Biochemist: The target is an AraC effector-binding domain-containing protein: MNYEIVTLKEKIVVGIGAKTGNNDPDCSKIIGGLWQKFMGDGILESIKNKVNAYCIGLYSDYDDTSYYVTVGCEVTKNGNPELTEKRIVTGQYAVFSVKGDVVKDVADAWEKIWAMPLDRSFSGDFEEYLSNDNGVADINIYIALK

The starting antibody Fv, with its heavy (HC) and light (LC) chains each numbered sequentially, is: VH: QVQLQESGPGLVKPSETLSLTCTVSGFSDRFTKFHWVRQAPGKGLEWLGVILVGFFTIYNTPFTSRLTISVDTSKNQFSLKLSSVTAADTAVYYCARQELSGIDHWGQGTLVTVSS VL: EIVLTQSPDFQSVTPKEKVTITCRASQSVLDLLHWYQQKPDQSPKLLIKHASTLSSGIPSRFSGSGSGTDFTLTINSLEAEDAATYYCQQSYTTLKTFGQGTKLEIK

A model of the two together, with the target as the first chain:
Amino acid sequence: MNYEIVTLKEKIVVGIGAKTGNNDPDCSKIIGGLWQKFMGDGILESIKNKVNAYCIGLYSDYDDTSYYVTVGCEVTKNGNPELTEKRIVTGQYAVFSVKGDVVKDVADAWEKIWAMPLDRSFSGDFEEYLSNDNGVADINIYIALK
Amino acid sequence: QVQLQESGPGLVKPSETLSLTCTVSGFSDRFTKFHWVRQAPGKGLEWLGVILVGFFTIYNTPFTSRLTISVDTSKNQFSLKLSSVTAADTAVYYCARQELSGIDHWGQGTLVTVSS
Amino acid sequence: EIVLTQSPDFQSVTPKEKVTITCRASQSVLDLLHWYQQKPDQSPKLLIKHASTLSSGIPSRFSGSGSGTDFTLTINSLEAEDAATYYCQQSYTTLKTFGQGTKLEIK
Repeated sequence: MNYEIVTLKEKIVVGIGAKTGNNDPDCSKIIGGLWQKFMGDGILESIKNKVNAYCIGLYSDYDDTSYYVTVGCEVTKNGNPELTEKRIVTGQYAVFSVKGDVVKDVADAWEKIWAMPLDRSFSGDFEEYLSNDNGVADINIYIALK
Repeated sequence: QVQLQESGPGLVKPSETLSLTCTVSGFSDRFTKFHWVRQAPGKGLEWLGVILVGFFTIYNTPFTSRLTISVDTSKNQFSLKLSSVTAADTAVYYCARQELSGIDHWGQGTLVTVSS
Repeated sequence: EIVLTQSPDFQSVTPKEKVTITCRASQSVLDLLHWYQQKPDQSPKLLIKHASTLSSGIPSRFSGSGSGTDFTLTINSLEAEDAATYYCQQSYTTLKTFGQGTKLEIK
């Protein structure tokens, strides 16, 4: 699977989130519930100071068995103090382009990424959803590197 | 330019399943939600549900047991199935698209009559 | 469920007059309130989004205002083609709801 290396400056992500992990039997339900609430309950529309129209799924605050997942938008400044705020850390990232189904093709992409010998920092990894027109999504997956 | 077109039978017998298809043309580079909305003769608009493919499908509370919204991405179509219909389900059915805020693209609507 | 109550249900209007339609929400919807126009035998058309933003291609005689629970659609110089039913709709909650509609007729 091909990728490019980019350098990012710190980004502020505002949205809603929850703690889960890949071995949590409710993981898919928790993450899916966040997306449903974010997109269906008008939270996306309520976020102030958005940098762009893209939606972000951010995985952060990793520990041995868990992480925090945040579904949100990049903002210049947090104008929604009741919402979750997380940061994408300055550093280098491997960027993977994915086009297709947000469930199957994203899952397949993550499986390939996990099998690669990437020197991951685990400072925060994220999915950037550029579009999802008629079920064909255009997505970038960012993997933080040391 | 986005265009939506509803298709399906105009007459459905009571207790049967109402089945409609919406064909979508035009490209969007944003998260796009697809809605079904109906309007009984002489009445107002009634929201039935919404789908964002791969993320969620939400149905209005009175319809959760009878309504199915689905997508065929290979044909750029999304569909409505409403089971166990009665005369109260007689309405014009609209498919519609929401790109950002507000439902900004509507089909022309199709009248479905539930009658013996 | 958020109930949207429009006022008036019907109004007979004269061209060039200023027309005001209200929509009251049963609880706050912030500014996530949208207005639609539906002409006879036509599909609804988005007029105003986020309480006050004109949709693309909508004449400037239409304007919207309000936030929270009380919203207003204004037509500043009514034209004959504005004879239609107008609906408000909230997108704040998962279950979307429409107001009951306001029908404008030309005298």

Structural biologist: All structures and outcomes here are computed predictions, untested by experiment.

Biochemist: The first trial is HC L52R, in CDR-H2. What happens?

Structural biologist: The starting design has no reliable placement on the target, so the leucine's contacts are unknown. The calculation disfavors arginine. That variant cannot be placed reliably either, leaving no structural explanation.

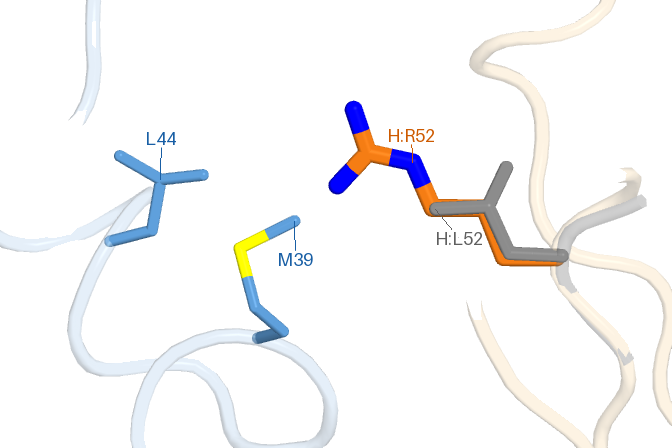
HC L52R near target Met39 and Leu44, with the old binder overlaid on the new pose, the old side chain gray, the new one orange and target residues blue. Throughout, dashed lines are the polar contacts of just the one model drawn; only those that persist from model to model count as bonds in the text.

Biochemist: What about HC T32I, in CDR-H1?

Structural biologist: The threonine's partners are likewise unknown. Predicted affinity is essentially unchanged and the pose stays uncertain, so the starting design remains the current lead.

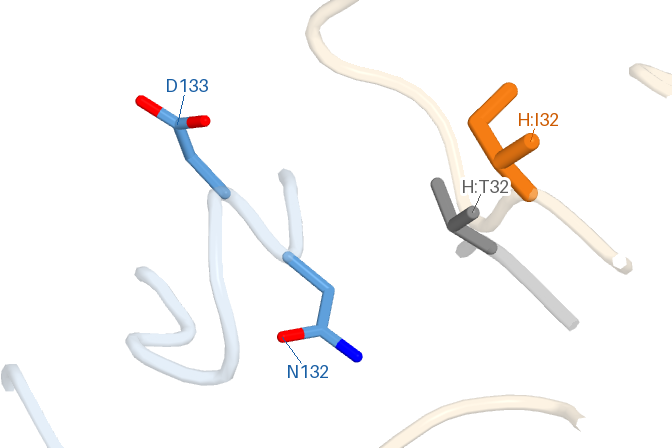
HC T32I with target Asn132 and Asp133.

Biochemist: And LC Y92K, in CDR-L3?

Structural biologist: Again, the old residue has no dependable contacts to describe. Predicted affinity rises sharply, and this becomes the current lead. The complex now has a well-defined pose, although the lysine only grazes target Asp41 and Gly42. Its positive charge may suit that acidic neighborhood, but such light contact hardly explains so large a gain.

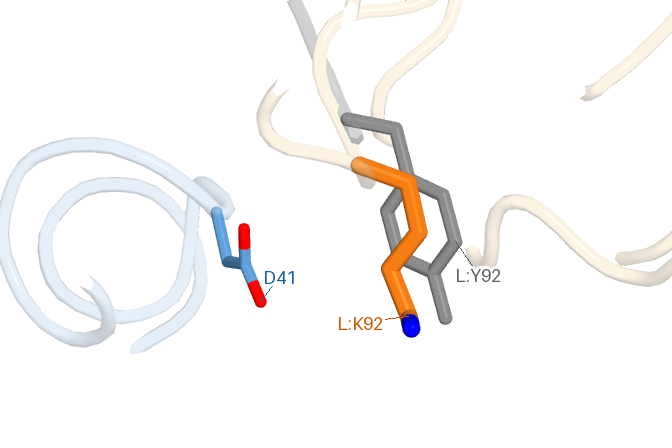
LC Y92K with target Asp41.

Biochemist: With that lysine carried forward, what does HC F31N do?

Structural biologist: This CDR-H1 phenylalanine rests against target Met39, Tyr129, Ser131 and Asn132. The variant is far less likely to bind, by the model, and its placement becomes uncertain. A small polar amide probably cannot fill the partly hydrophobic space the ring occupies.

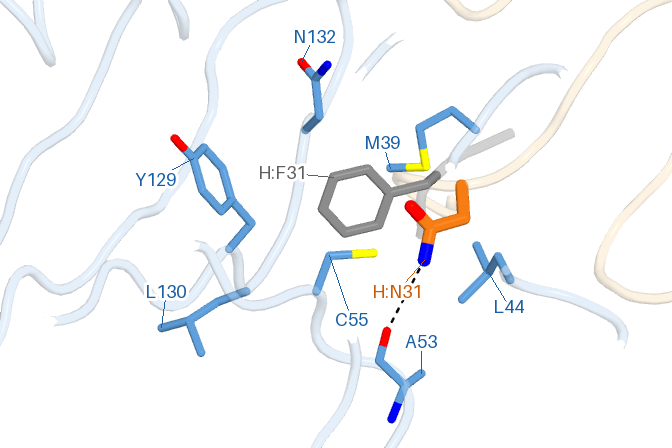
HC F31N with target residues including Met39, Tyr129, Leu130 and Asn132.

Biochemist: How does HC K33V, in the same loop, fare?

Structural biologist: The lysine donates a hydrogen bond to the backbone of target Met39. Valine is strongly disfavored by the calculation, and no trustworthy pose remains. Being short and nonpolar, its side chain cannot supply that bond, which may explain the loss.

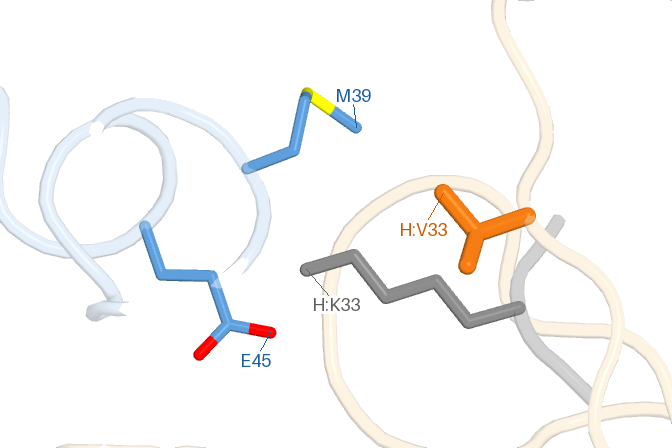
HC K33V with target Met39 and Glu45.

Biochemist: What about HC R30S, also in CDR-H1?

Structural biologist: The arginine only brushes target Ala53, Ser131 and Asn132. The calculation favors serine, which joins the current lead. Its backbone hydrogen-bonds to the backbone of target Asn132, while LC Leu32 loses contact with target Ser46. The smaller side chain may let the two main chains settle together.

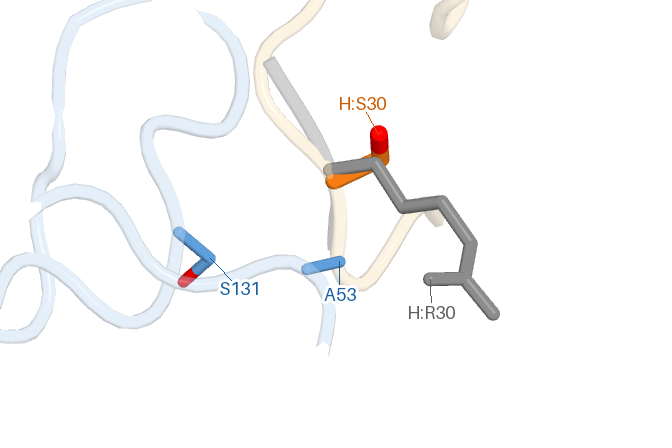
HC R30S with target Ala53 and Ser131.

Biochemist: Back in CDR-L3, what comes of LC S91D?

Structural biologist: The serine hydrogen-bonds to target Glu45. Predicted affinity falls with the replacement. Aspartate puts a negative charge beside that glutamate, and repulsion probably outweighs the salt bridges gained from HC Lys33 to target Glu45 and HC Arg97 to target Asp133. Packing is also lost between HC Phe31 and target Leu130, and between HC Val53 and target Asn134.

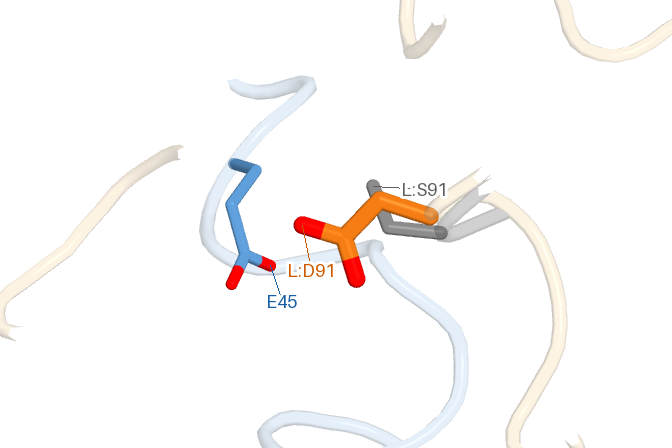
LC S91D with target Glu45.

Biochemist: And HC Q98H, in CDR-H3?

Structural biologist: This glutamine also hydrogen-bonds to target Glu45. By the model, the histidine variant is less likely to bind. It keeps a hydrogen bond to the same glutamate, so the contacts do not account for the difference.

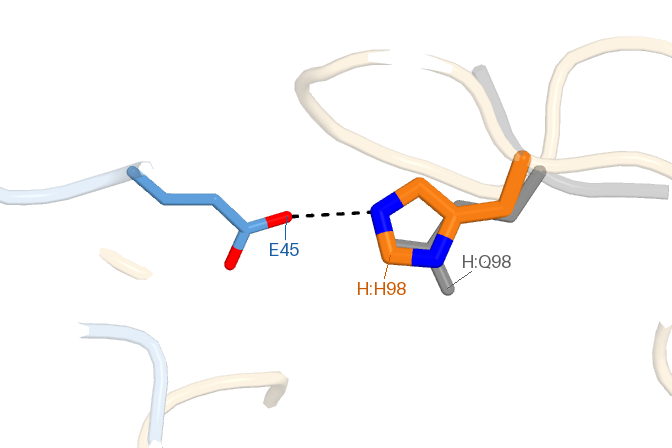
HC Q98H with target Glu45.

Biochemist: What does HC I58S do in CDR-H2?

Structural biologist: The isoleucine makes only glancing contact with target Gln36. Predicted affinity rises, and the current lead takes on this replacement. Serine has no consistent target contact, but HC Phe55 now lies against target Met39. The benefit may be indirect, with less bulk letting the loop seat that ring better.

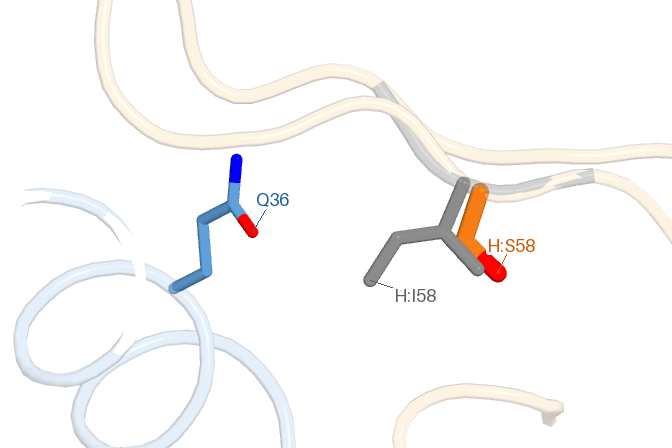
HC I58S with target Gln36.

Biochemist: What if LC K92Y restores the tyrosine in this background?

Structural biologist: The lysine still just skims target Asp41 and Gly42. The calculation heavily disfavors the reversal. Tyrosine touches the same residues just as lightly, so direct contacts offer no explanation. Both trials at this position fit a longer-range attraction between lysine and the acidic surface, though that is an inference.

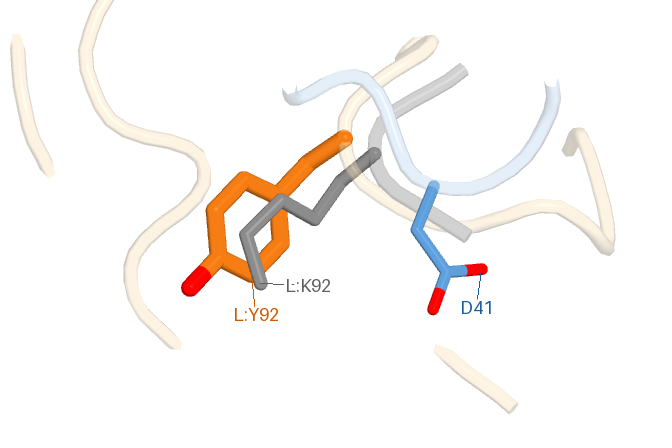
LC K92Y with target Asp41.

Biochemist: How about HC S28K, in CDR-H1?

Structural biologist: The serine's backbone hydrogen-bonds to target Asp133. With lysine, predicted affinity falls. The bond gives way to a marginal contact, with no salt bridge despite the opposite charges. HC Thr73 gains packing against target Asn134, but HC Phe31 loses target Leu130 and HC Phe55 loses target Asn132. The longer side chain seems to disturb the loop's fit.

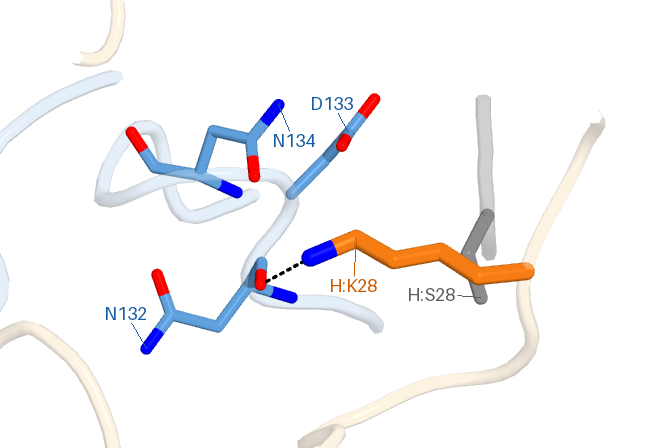
HC S28K with target Asn132, Asp133 and Asn134.

Biochemist: What happens with LC L32D, in CDR-L1?

Structural biologist: The leucine sits against target Gly42 and Glu45. The model makes this variant much less likely to bind and cannot place it with confidence. Aspartate presumably sacrifices nonpolar packing while bringing a like charge toward the glutamate.

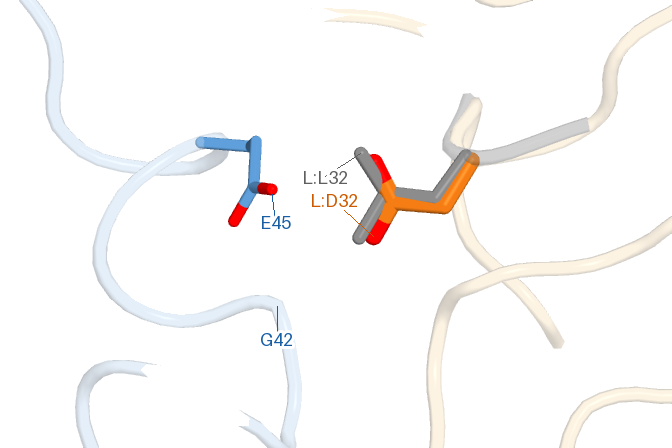
LC L32D with target Gly42 and Glu45, the variant overlaid on the earlier design's pose.

Biochemist: And HC F55S, in CDR-H2?

Structural biologist: The ring nestles among target Trp35, Met39, Val102, Tyr129 and Asn132. Predicted affinity falls steeply. Serine makes no lasting contact, probably leaving this largely hydrophobic patch unfilled. HC Thr73 picks up target Asn134, but HC Ser30 loses its backbone bond to target Asn132, and HC Phe31 comes away from target Leu130.

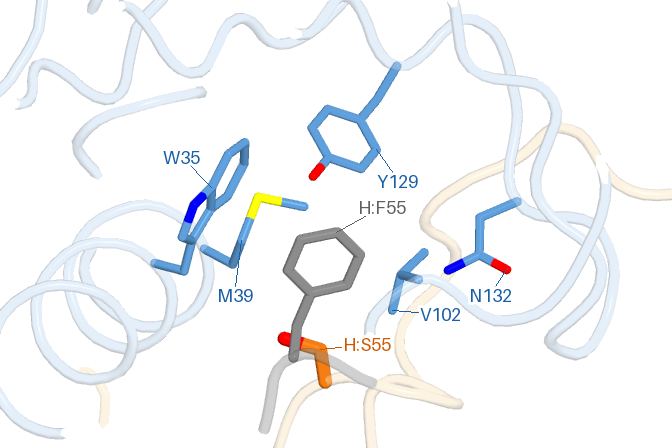
HC F55S with target Trp35, Met39, Val102, Tyr129 and Asn132.

Biochemist: What about its neighbor, with HC G54Y?

Structural biologist: The glycine scarcely reaches target Val102 and Val103. Tyrosine is strongly disfavored by the calculation. It packs against target Asp101, Val102 and Gly135, and hydrogen-bonds to that glycine's backbone. However, the HC Ser30 backbone bond disappears, HC Phe31 loses target Leu130, and HC Val53 loses target Gly135. The ring appears to win its own contacts by displacing more valuable ones.

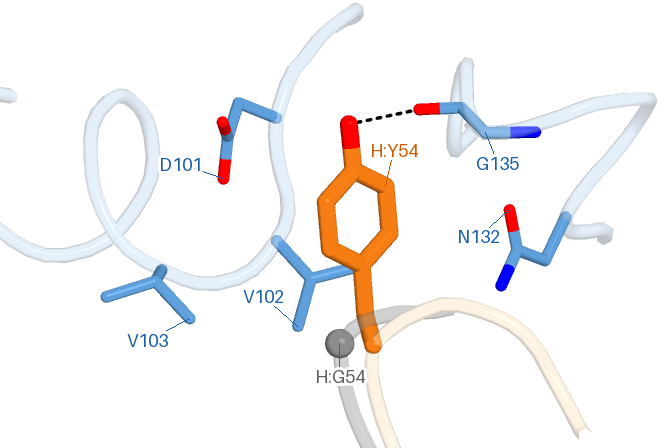
HC G54Y with target Asp101, Val102, Val103, Asn132 and Gly135.

Biochemist: How does HC F56K, in the same loop, fare?

Structural biologist: This phenylalanine covers target Gln36, Met39 and Gly40. Binding becomes far less likely, by the model. Lysine engages only target Gln36, through packing and a backbone hydrogen bond. HC Thr73 gains target Asn134, but the HC Ser30 backbone bond goes, and HC Phe55 loses target Val102 and Asn132. The original ring probably both shields the helix surface and supports its aromatic neighbor.

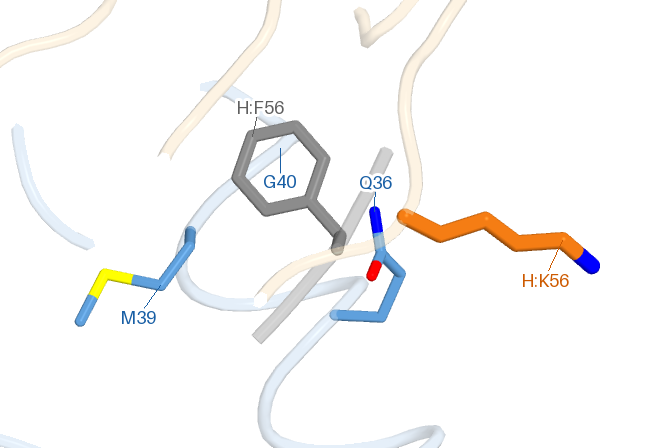
HC F56K with target Gln36, Met39 and Gly40.

Biochemist: Which design ranks best overall?

Structural biologist: The one carrying LC Y92K + HC R30S + HC I58S. It has a confidently modelled interface and much higher predicted affinity than the start. Its sequence is: VH: QVQLQESGPGLVKPSETLSLTCTVSGFSDSFTKFHWVRQAPGKGLEWLGVILVGFFTSYNTPFTSRLTISVDTSKNQFSLKLSSVTAADTAVYYCARQELSGIDHWGQGTLVTVSS VL: EIVLTQSPDFQSVTPKEKVTITCRASQSVLDLLHWYQQKPDQSPKLLIKHASTLSSGIPSRFSGSGSGTDFTLTINSLEAEDAATYYCQQSKTTLKTFGQGTKLEIK

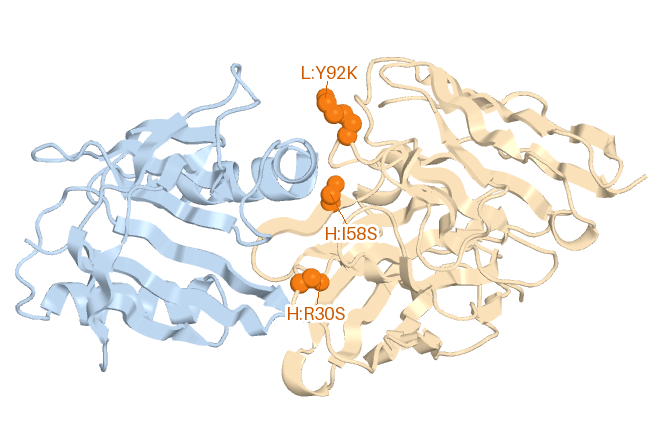
The whole final complex, with the target pale blue, the binder pale orange and side chains that differ from the start as orange spheres.

Biochemist: So what does this target want from a binder?

Structural biologist: The predictions favor aromatic rings at HC 31, 55 and 56, gathered around target Met39, with HC Lys33 bonding to that methionine's backbone. They also favor small residues at HC 28, 30 and 54, apparently so CDR-H1 can hydrogen-bond along target Asn132 to Asn134. HC Thr32 and framework HC Asn76 add hydrogen bonds there, and HC Arg97 forms a salt bridge with target Asp133. At HC 58, serine is preferred to isoleucine.

Around target Asp41 and Glu45, the model favors positive LC Lys92, nonpolar LC Leu32, and the neutral hydrogen-bonding LC Ser91 and HC Gln98. Nearby, LC Thr94 and LC Lys96 bond to the backbone of target Gly40.

The predictions argue against acidic side chains near target Glu45, polar replacements for the interface phenylalanines, and added bulk where the loops fit closely, even when it brings new contacts.